Client: The target is DNA polymerase III subunit beta from Chromatiaceae, possibly a single domain of it: MGAAMTPDSLTLDAARRFLDTVASLYPFRQAWLFGSRARGDARPDSDLDIALLLKGPRGAFIPAKLALDDLAYDVLLETGIHIQPLPLWQDDWDLPETFPNPALIAAIRREGVPL

The starting binder is a nanobody, numbered sequentially: QVQLQESGGGLVQAGGSLRLSCAASGSSSIAYGMGWYRQAPGKLRELVAAIRDNGRTYYADSVKGRFTISRDNAKNTVYLQMNSLKAEDTAVYYCNAVERLPFGEVKYWGQGTQVTVSS

A model of the two together, with the target as the first chain:
């Protein structure tokens, strides 16, 4: 089935722009679309939730989140699509019980759409 | 604790103009981004215009050339100048603000102001 797991072309363009910019500044091994858009129950005005598995040892979450938010806001100004980025590191992915919201990691594993 | 207060809505004839204002209170910091969304009856809410603290802007295609967003950072206030209004612009207009906090961004919404464009 997997219907409604495919984003529209405008959404994909915004995601591509964002990931291209992120890759030059915050190398990552994988990105996923998650949340309501991955489940197929998003409204057109919903944010685009993107998880990023960043390379290297676990870094400081707040500085990474704020930097990614700045890049996401620039994409909003270019496309009208608001991206909500979530930085993750390999330990978060492998050992979700140590992440503040382990259920979120489980949801990404279950529902995330690779980008 | 941030509160957004919209003003400037009302009834206007097609071709006319209105200026919306939205002041943010309850924070001493300048909002990172501010903007306007609108929702017409039976339609989904759409982003109309947005402006960053550095002055960069976004406009929906349907309003480009007719609407101008601006902000006064000292007053933490955003404005939407709406010219050449059309019946299709009839909607409730919602102010939006994005604040940067140490734990991430927080979004705030106003209660909305009605804009009605008569033919």

Consultant: Every structure and binding outcome here is predicted, not measured.

Client: Quick sanity check on the binder substitutions tyrosine 32 to leucine and threonine 57 to serine: gain, loss, or wash?

Consultant: A predicted gain, making this the incumbent. In CDR1, Leu32 keeps contact with the target's Tyr73 but gives up the hydrogen bond to its Asp70, which now pairs with binder Arg52. Position 57 in CDR2 only grazes target Leu77 either way. Neither substitution can take sole credit.

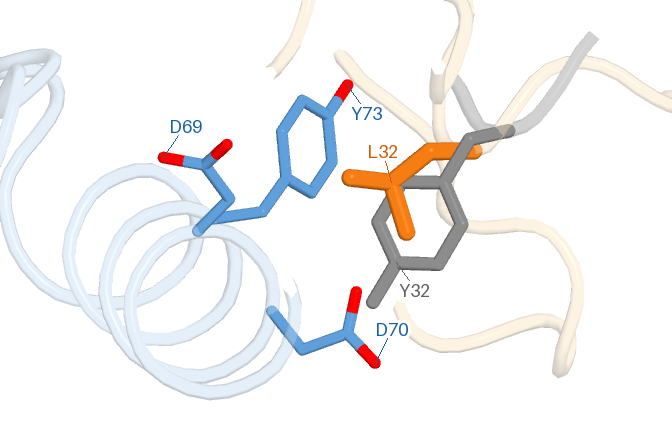
Tyrosine 32 to leucine near target Asp69, Asp70 and Tyr73, with the old side chain gray, the new one orange and target residues blue. Here and below, any dashes link polar atoms that lie close in one sampled model; the description keeps to bonds found in a majority of the models.

Client: Do glycine 33 to threonine and arginine 100 to leucine weaken the interaction?

Consultant: Yes, the predicted interaction is far weaker, with no reliable binding arrangement. Leucine cannot replace the salt bridge from Arg100 in CDR3 to target Asp70, and threonine adds bulk beside target Tyr73. Either could be responsible.

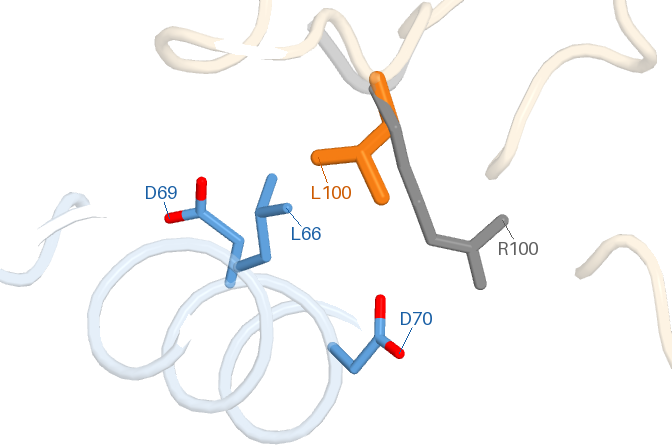
Arginine 100 to leucine, overlaid on the earlier pose, with target Leu66, Asp69 and Asp70.

Client: Are leucine 32 to tyrosine and glutamate 105 to tyrosine likely to harm binding?

Consultant: No, they are predicted to help, and both carry forward. Glu105 in CDR3 puts a negative charge beside the target's Asp69. Tyr105 instead lies against target Asp69 and Tyr73 and hydrogen-bonds to Asp70. Relieving that repulsion plausibly helps, even though binder Arg52 loses its salt bridges. The restored Tyr32 still meets target Tyr73.

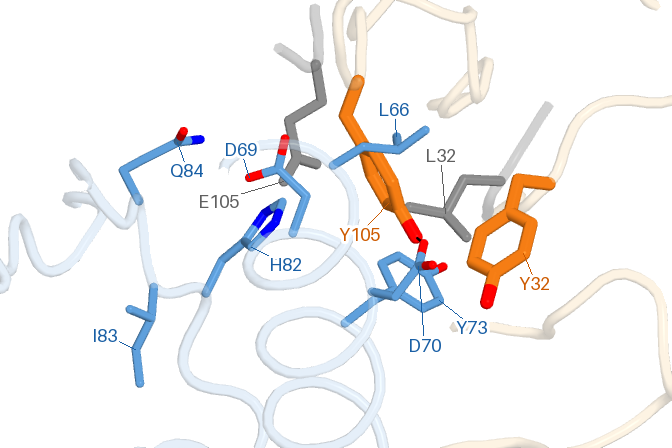
Glutamate 105 to tyrosine and leucine 32 to tyrosine, with target Asp69, Asp70, Tyr73 and His82.

Client: Would leucine 101 to glycine with tyrosine 105 to histidine help or hurt?

Consultant: Help, by prediction, so this becomes the incumbent. His105 keeps the hydrogen bond to target Asp70, adds a backbone one to Asp69 and leaves Tyr73. Binder Arg52 regains its salt bridge to target Asp74. Position 101 hardly reaches target Leu66 either way, so glycine may act through loop flexibility.

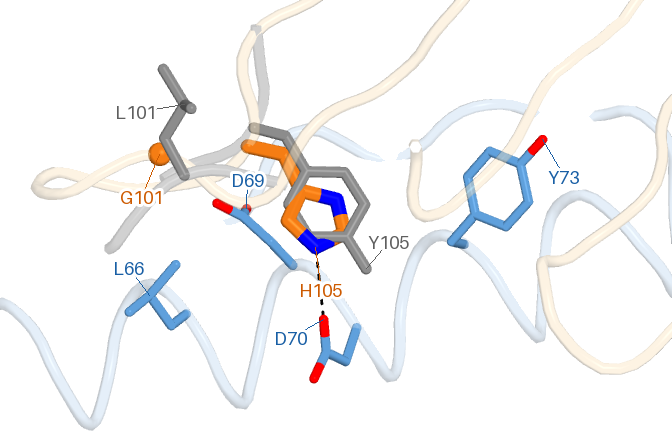
Tyrosine 105 to histidine and leucine 101 to glycine, with target Leu66, Asp69, Asp70 and Tyr73.

Client: With arginine 52 to lysine and phenylalanine 103 to leucine, does the mutant bind more tightly than the incumbent?

Consultant: No, about as tightly in the prediction, so the incumbent stays. Lys52 preserves the salt bridge to target Asp74 and the contacts with Tyr73 and Leu77. Leu103, like phenylalanine, offers a nonpolar surface to target Ile62.

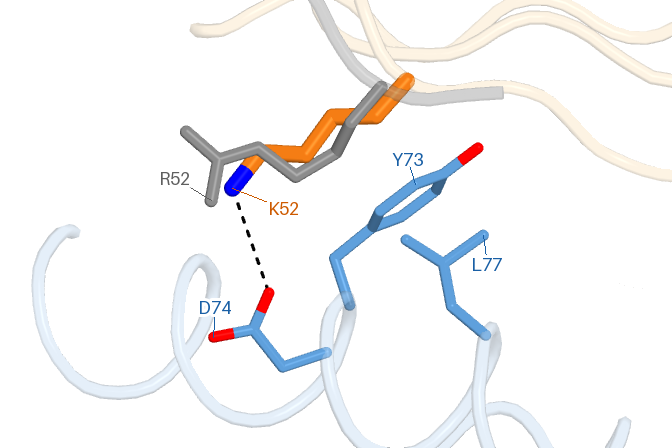
Arginine 52 to lysine, with target Tyr73, Asp74 and Leu77.

Client: Gain, loss, or wash for glycine 101 to leucine plus histidine 105 to lysine?

Consultant: A predicted loss. Lys105 forms a salt bridge with target Asp70, but binder Val98 parts from target Tyr73, and binder Phe103 from target Ile62. Leu101 adds no real contact. The longer side chains may shift CDR3, costing more than the charge pair earns.

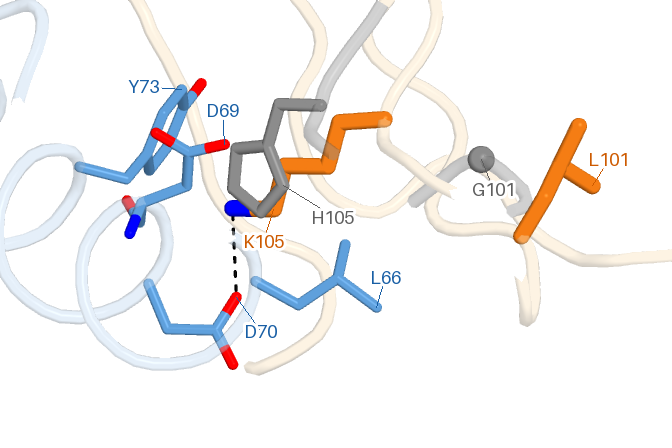
Histidine 105 to lysine and glycine 101 to leucine, with target Leu66, Asp69, Asp70 and Tyr73.

Client: Is the interaction weakened by methionine 34 to arginine and tyrosine 58 to histidine?

Consultant: Yes, in the model. Tyr58 in CDR2 covers target Leu77, Thr79 and Gly80, whereas the smaller histidine loses Thr79 while hydrogen-bonding to the Leu77 backbone. Position 34 hardly meets the target and usually points into a nanobody's core, where arginine could be disruptive.

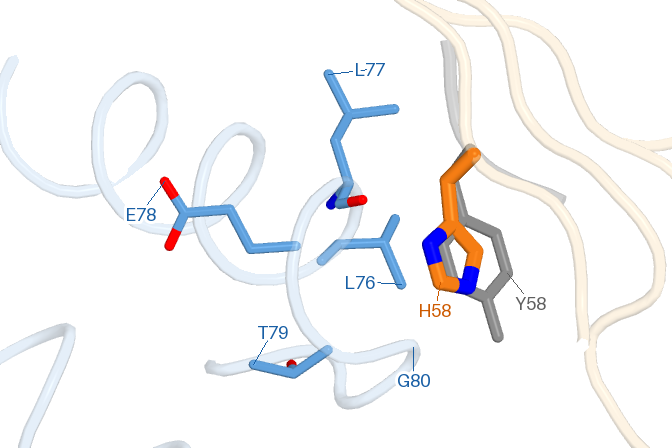
Tyrosine 58 to histidine, with target Leu77, Thr79 and Gly80.

Client: Is glycine 33 to threonine with isoleucine 51 to tyrosine likely to be harmful?

Consultant: Yes, very harmful in the prediction. Thr33 hydrogen-bonds to target Tyr73, but binder Arg52 loses that ring, and framework Leu47 slips from target Leu76 and Gly80 to Leu77. Tyr51 makes no lasting target contact. Added bulk at either position may push the surfaces out of register.

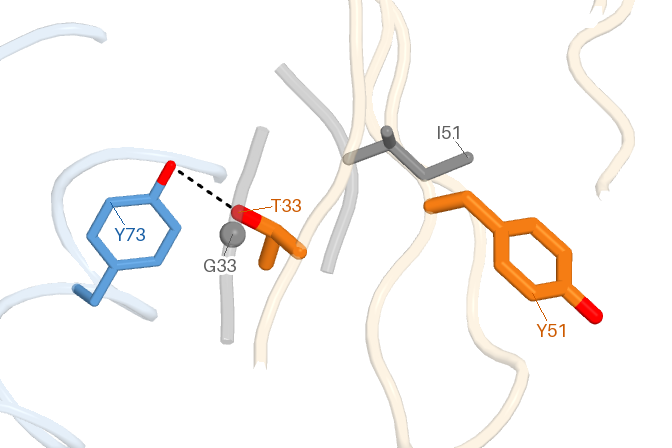
Glycine 33 to threonine and isoleucine 51 to tyrosine, with target Tyr73.

Client: Would glycine 101 to aspartate and proline 102 to phenylalanine help or hurt?

Consultant: Hurt, as modelled. Phe102 rests against target Ile62, which proline only brushes, and binder Tyr32 gains a hydrogen bond to target Asp70, so the contacts don't explain it. Losing glycine and proline may reshape the loop, and Asp101 brings negative charge toward an acidic helix.

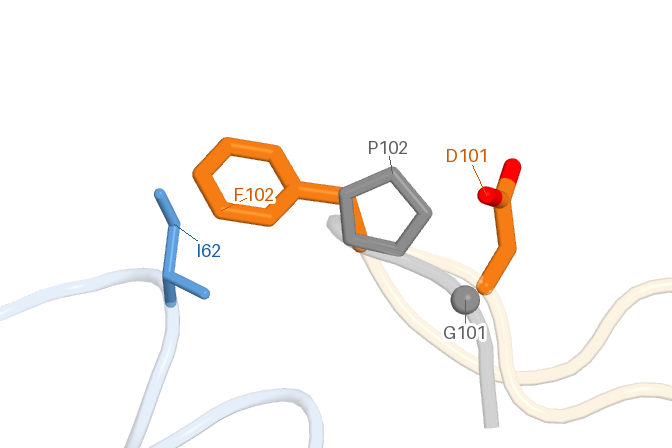
Proline 102 to phenylalanine and glycine 101 to aspartate, with target Ile62.

Client: Does phenylalanine 103 to leucine with histidine 105 to tyrosine give tighter binding than the incumbent?

Consultant: No, predicted binding is weaker. Leu103 still meets target Ile62. Tyr105 keeps the hydrogen bonds and spreads over target Asp70 and Tyr73, while binder Tyr32 loses contact with that aspartate. Since Leu103 is tolerated alongside Lys52, the larger ring at 105 is the likelier cause.

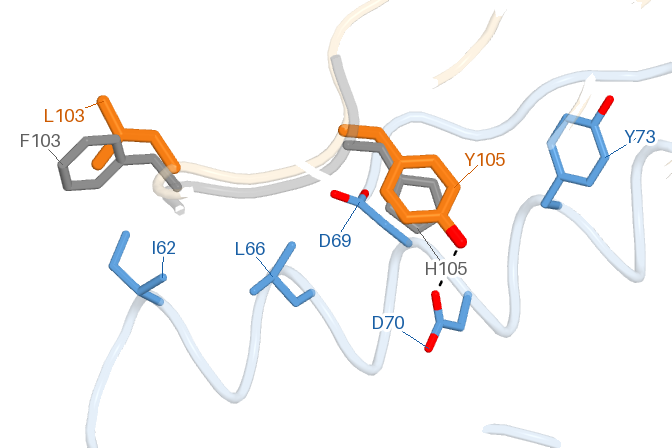
Histidine 105 to tyrosine and phenylalanine 103 to leucine, with target Ile62, Asp69, Asp70 and Tyr73.

Client: Quick check on serine 57 to threonine and histidine 105 to phenylalanine: gain, loss, or wash?

Consultant: A computed loss. Phe105 reaches target Tyr73, but its nonpolar ring cannot hydrogen-bond to Asp70 and seems a poor neighbor for carboxylates. Thr57 remains at the fringe of target Leu77, though its contribution can't be separated.

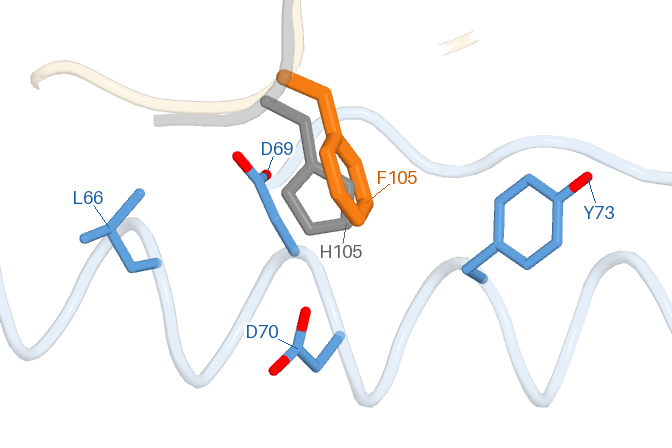
Histidine 105 to phenylalanine, with target Asp69, Asp70 and Tyr73.

Client: Do arginine 56 to lysine and tyrosine 58 to valine weaken the interaction?

Consultant: Yes, they are predicted to. Lys56 keeps the charge but not arginine's salt bridges to target Asp74 and Glu78. Val58 touches only target Leu77, leaving Thr79 and Gly80, and binder Leu47 loses target Leu76. Both charge pairing and surface coverage shrink.

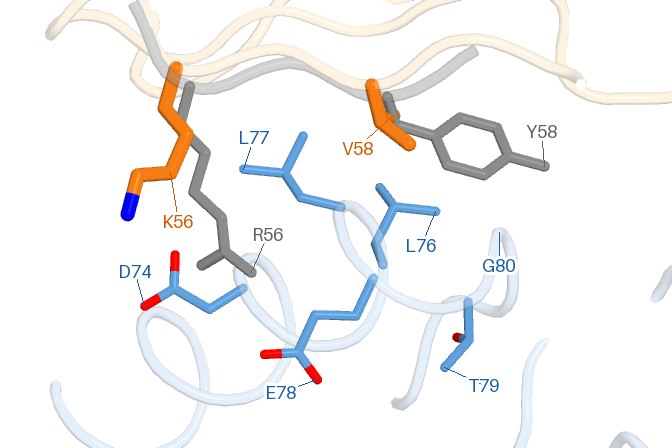
Tyrosine 58 to valine and arginine 56 to lysine, with target Asp74, Leu77, Glu78, Thr79 and Gly80.

Client: Are glycine 33 to aspartate and arginine 100 to asparagine likely to be harmful?

Consultant: Yes, severely so in the prediction, which finds no convincing complex. The salt bridge to target Asp70 cannot form, and Asp33 adds bulk and negative charge near the same acidic helix. Their effects remain entangled.

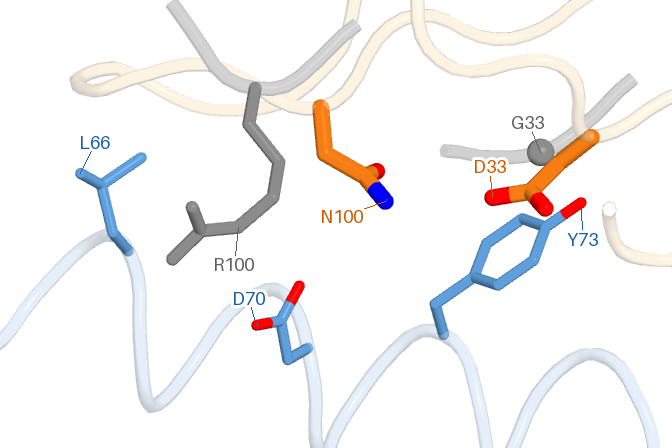
Arginine 100 to asparagine and glycine 33 to aspartate, with target Leu66, Asp70 and Tyr73.

Client: Would arginine 56 to histidine plus tyrosine 58 to phenylalanine help or hurt?

Consultant: Neither, really, by prediction. His56 gives up the salt bridges to target Asp74 and Glu78, while Phe58 still covers Leu77, Thr79 and Gly80. Binder Met34 gains a backbone hydrogen bond to target Tyr73. This suggests the ring at 58 matters more than its hydroxyl or the charge at 56.

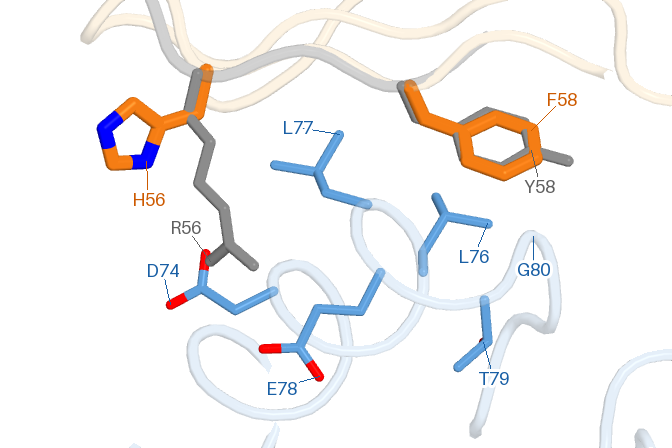
Tyrosine 58 to phenylalanine and arginine 56 to histidine, with target Asp74, Leu77, Glu78, Thr79 and Gly80.

Client: Does the mutant with asparagine 54 to threonine and histidine 105 to threonine bind more tightly than the incumbent?

Consultant: No, predicted binding is about level. Position 54 in CDR2 stays clear of the target. Thr105 hydrogen-bonds to target Asp69 but not Asp70, which pairs with binder Arg52 instead. A few nonpolar contacts drop away, yet a small polar residue appears sufficient at 105.

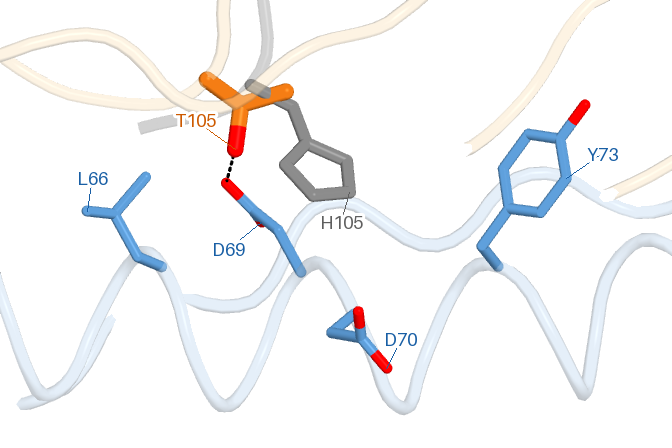
Histidine 105 to threonine, with target Asp69, Asp70 and Tyr73.

Client: Tyrosine 32 to glycine and tyrosine 58 to arginine: gain, loss, or wash?

Consultant: A predicted loss. Gly32 abandons target Asp70 and Tyr73, and binder Leu47 lifts off target Leu76 and Gly80. Arg58 retains tyrosine's contacts and hydrogen-bonds to the backbone of target Leu77 and Glu78. That points toward the missing side chain at 32, without proving it.

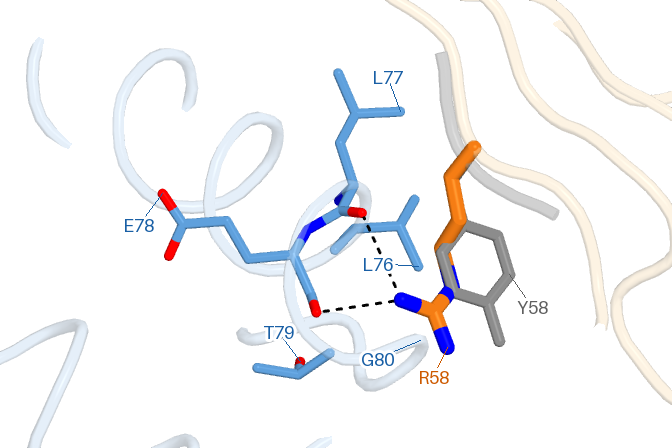
Tyrosine 58 to arginine, with target Leu77, Glu78, Thr79 and Gly80.

Client: Does valine 98 to threonine with phenylalanine 103 to arginine weaken the interaction?

Consultant: No, the modelled interaction is essentially unaffected. Threonine resembles valine in shape and still meets target Tyr73. Arg103 stays against target Ile62, perhaps through its hydrocarbon stem, so an aromatic ring seems unnecessary there.

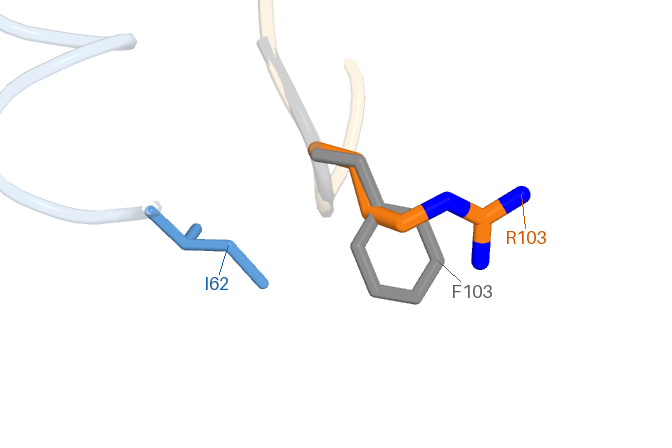
Phenylalanine 103 to arginine, with target Ile62.

Client: Are asparagine 54 to aspartate and histidine 105 to threonine likely to be harmful?

Consultant: No, they are predicted to be neutral. Asp54 makes no lasting target contact, which may be why its charge is tolerated. Thr105 again hydrogen-bonds to target Asp69, and binder Arg52 again takes up target Asp70, possibly offsetting binder Arg56's lost contacts with target Leu77 and Glu78.

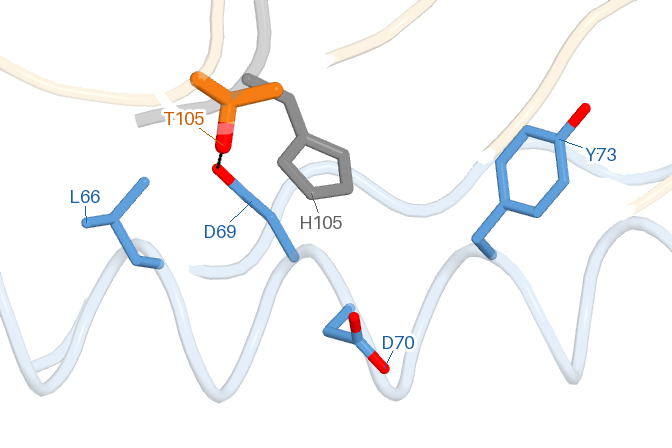
Histidine 105 to threonine, with target Leu66, Asp69, Asp70 and Tyr73.

Client: Would arginine 100 to isoleucine and glycine 104 to glutamate help or hurt?

Consultant: Hurt badly, according to the prediction, which settles on no dependable arrangement. Isoleucine removes the salt bridge to target Asp70. Gly104 skims target Lys65, Leu66 and Asp69, so glutamate there could crowd the helix or repel the aspartate.

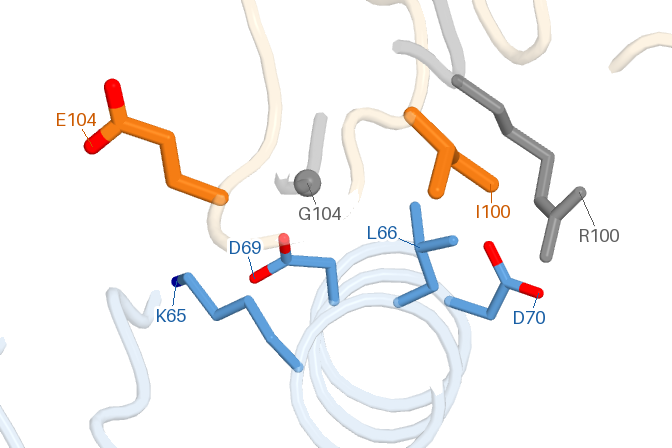
Arginine 100 to isoleucine and glycine 104 to glutamate, overlaid on the earlier pose, with target Lys65, Leu66, Asp69 and Asp70.

Client: Which design is best overall, and what does this target want?

Consultant: The incumbent, carrying threonine 57 to serine, leucine 101 to glycine and glutamate 105 to histidine, is predicted to bind far better than the start, with a confidently modelled interface: QVQLQESGGGLVQAGGSLRLSCAASGSSSIAYGMGWYRQAPGKLRELVAAIRDNGRSYYADSVKGRFTISRDNAKNTVYLQMNSLKAEDTAVYYCNAVERGPFGHVKYWGQGTQVTVSS

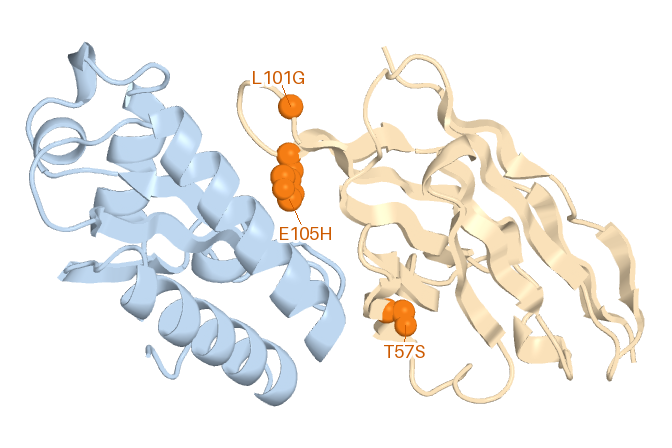
The final complex, with the target pale blue, the binder pale orange and side chains that differ from the start as orange spheres.

The predictions favor positive or polar groups facing the target's helical Asp69, Asp70 and Asp74, and nonpolar cover for its Tyr73 and Leu77. On the binder, that means Arg100, arginine or lysine at 52, and a compact polar residue such as histidine or threonine at 105. They also favor tyrosine or leucine at 32, tyrosine or phenylalanine at 58, and glycine at 101. The framework contributes too, with Leu47 against target Leu76 and Gly80, and Lys107 at the end of CDR3 pairs with target Asp47. Binder positions 54, 56, 98 and 103 appear more forgiving.

Every mutant that replaces binder Gly33 or Arg100 fares far worse in prediction, although always with a second substitution, so both are best kept. The predictions also argue against negative charge beside the target's aspartates, bulkier residues at binder position 105, and shrinking the side chain at 58 or removing it at 32.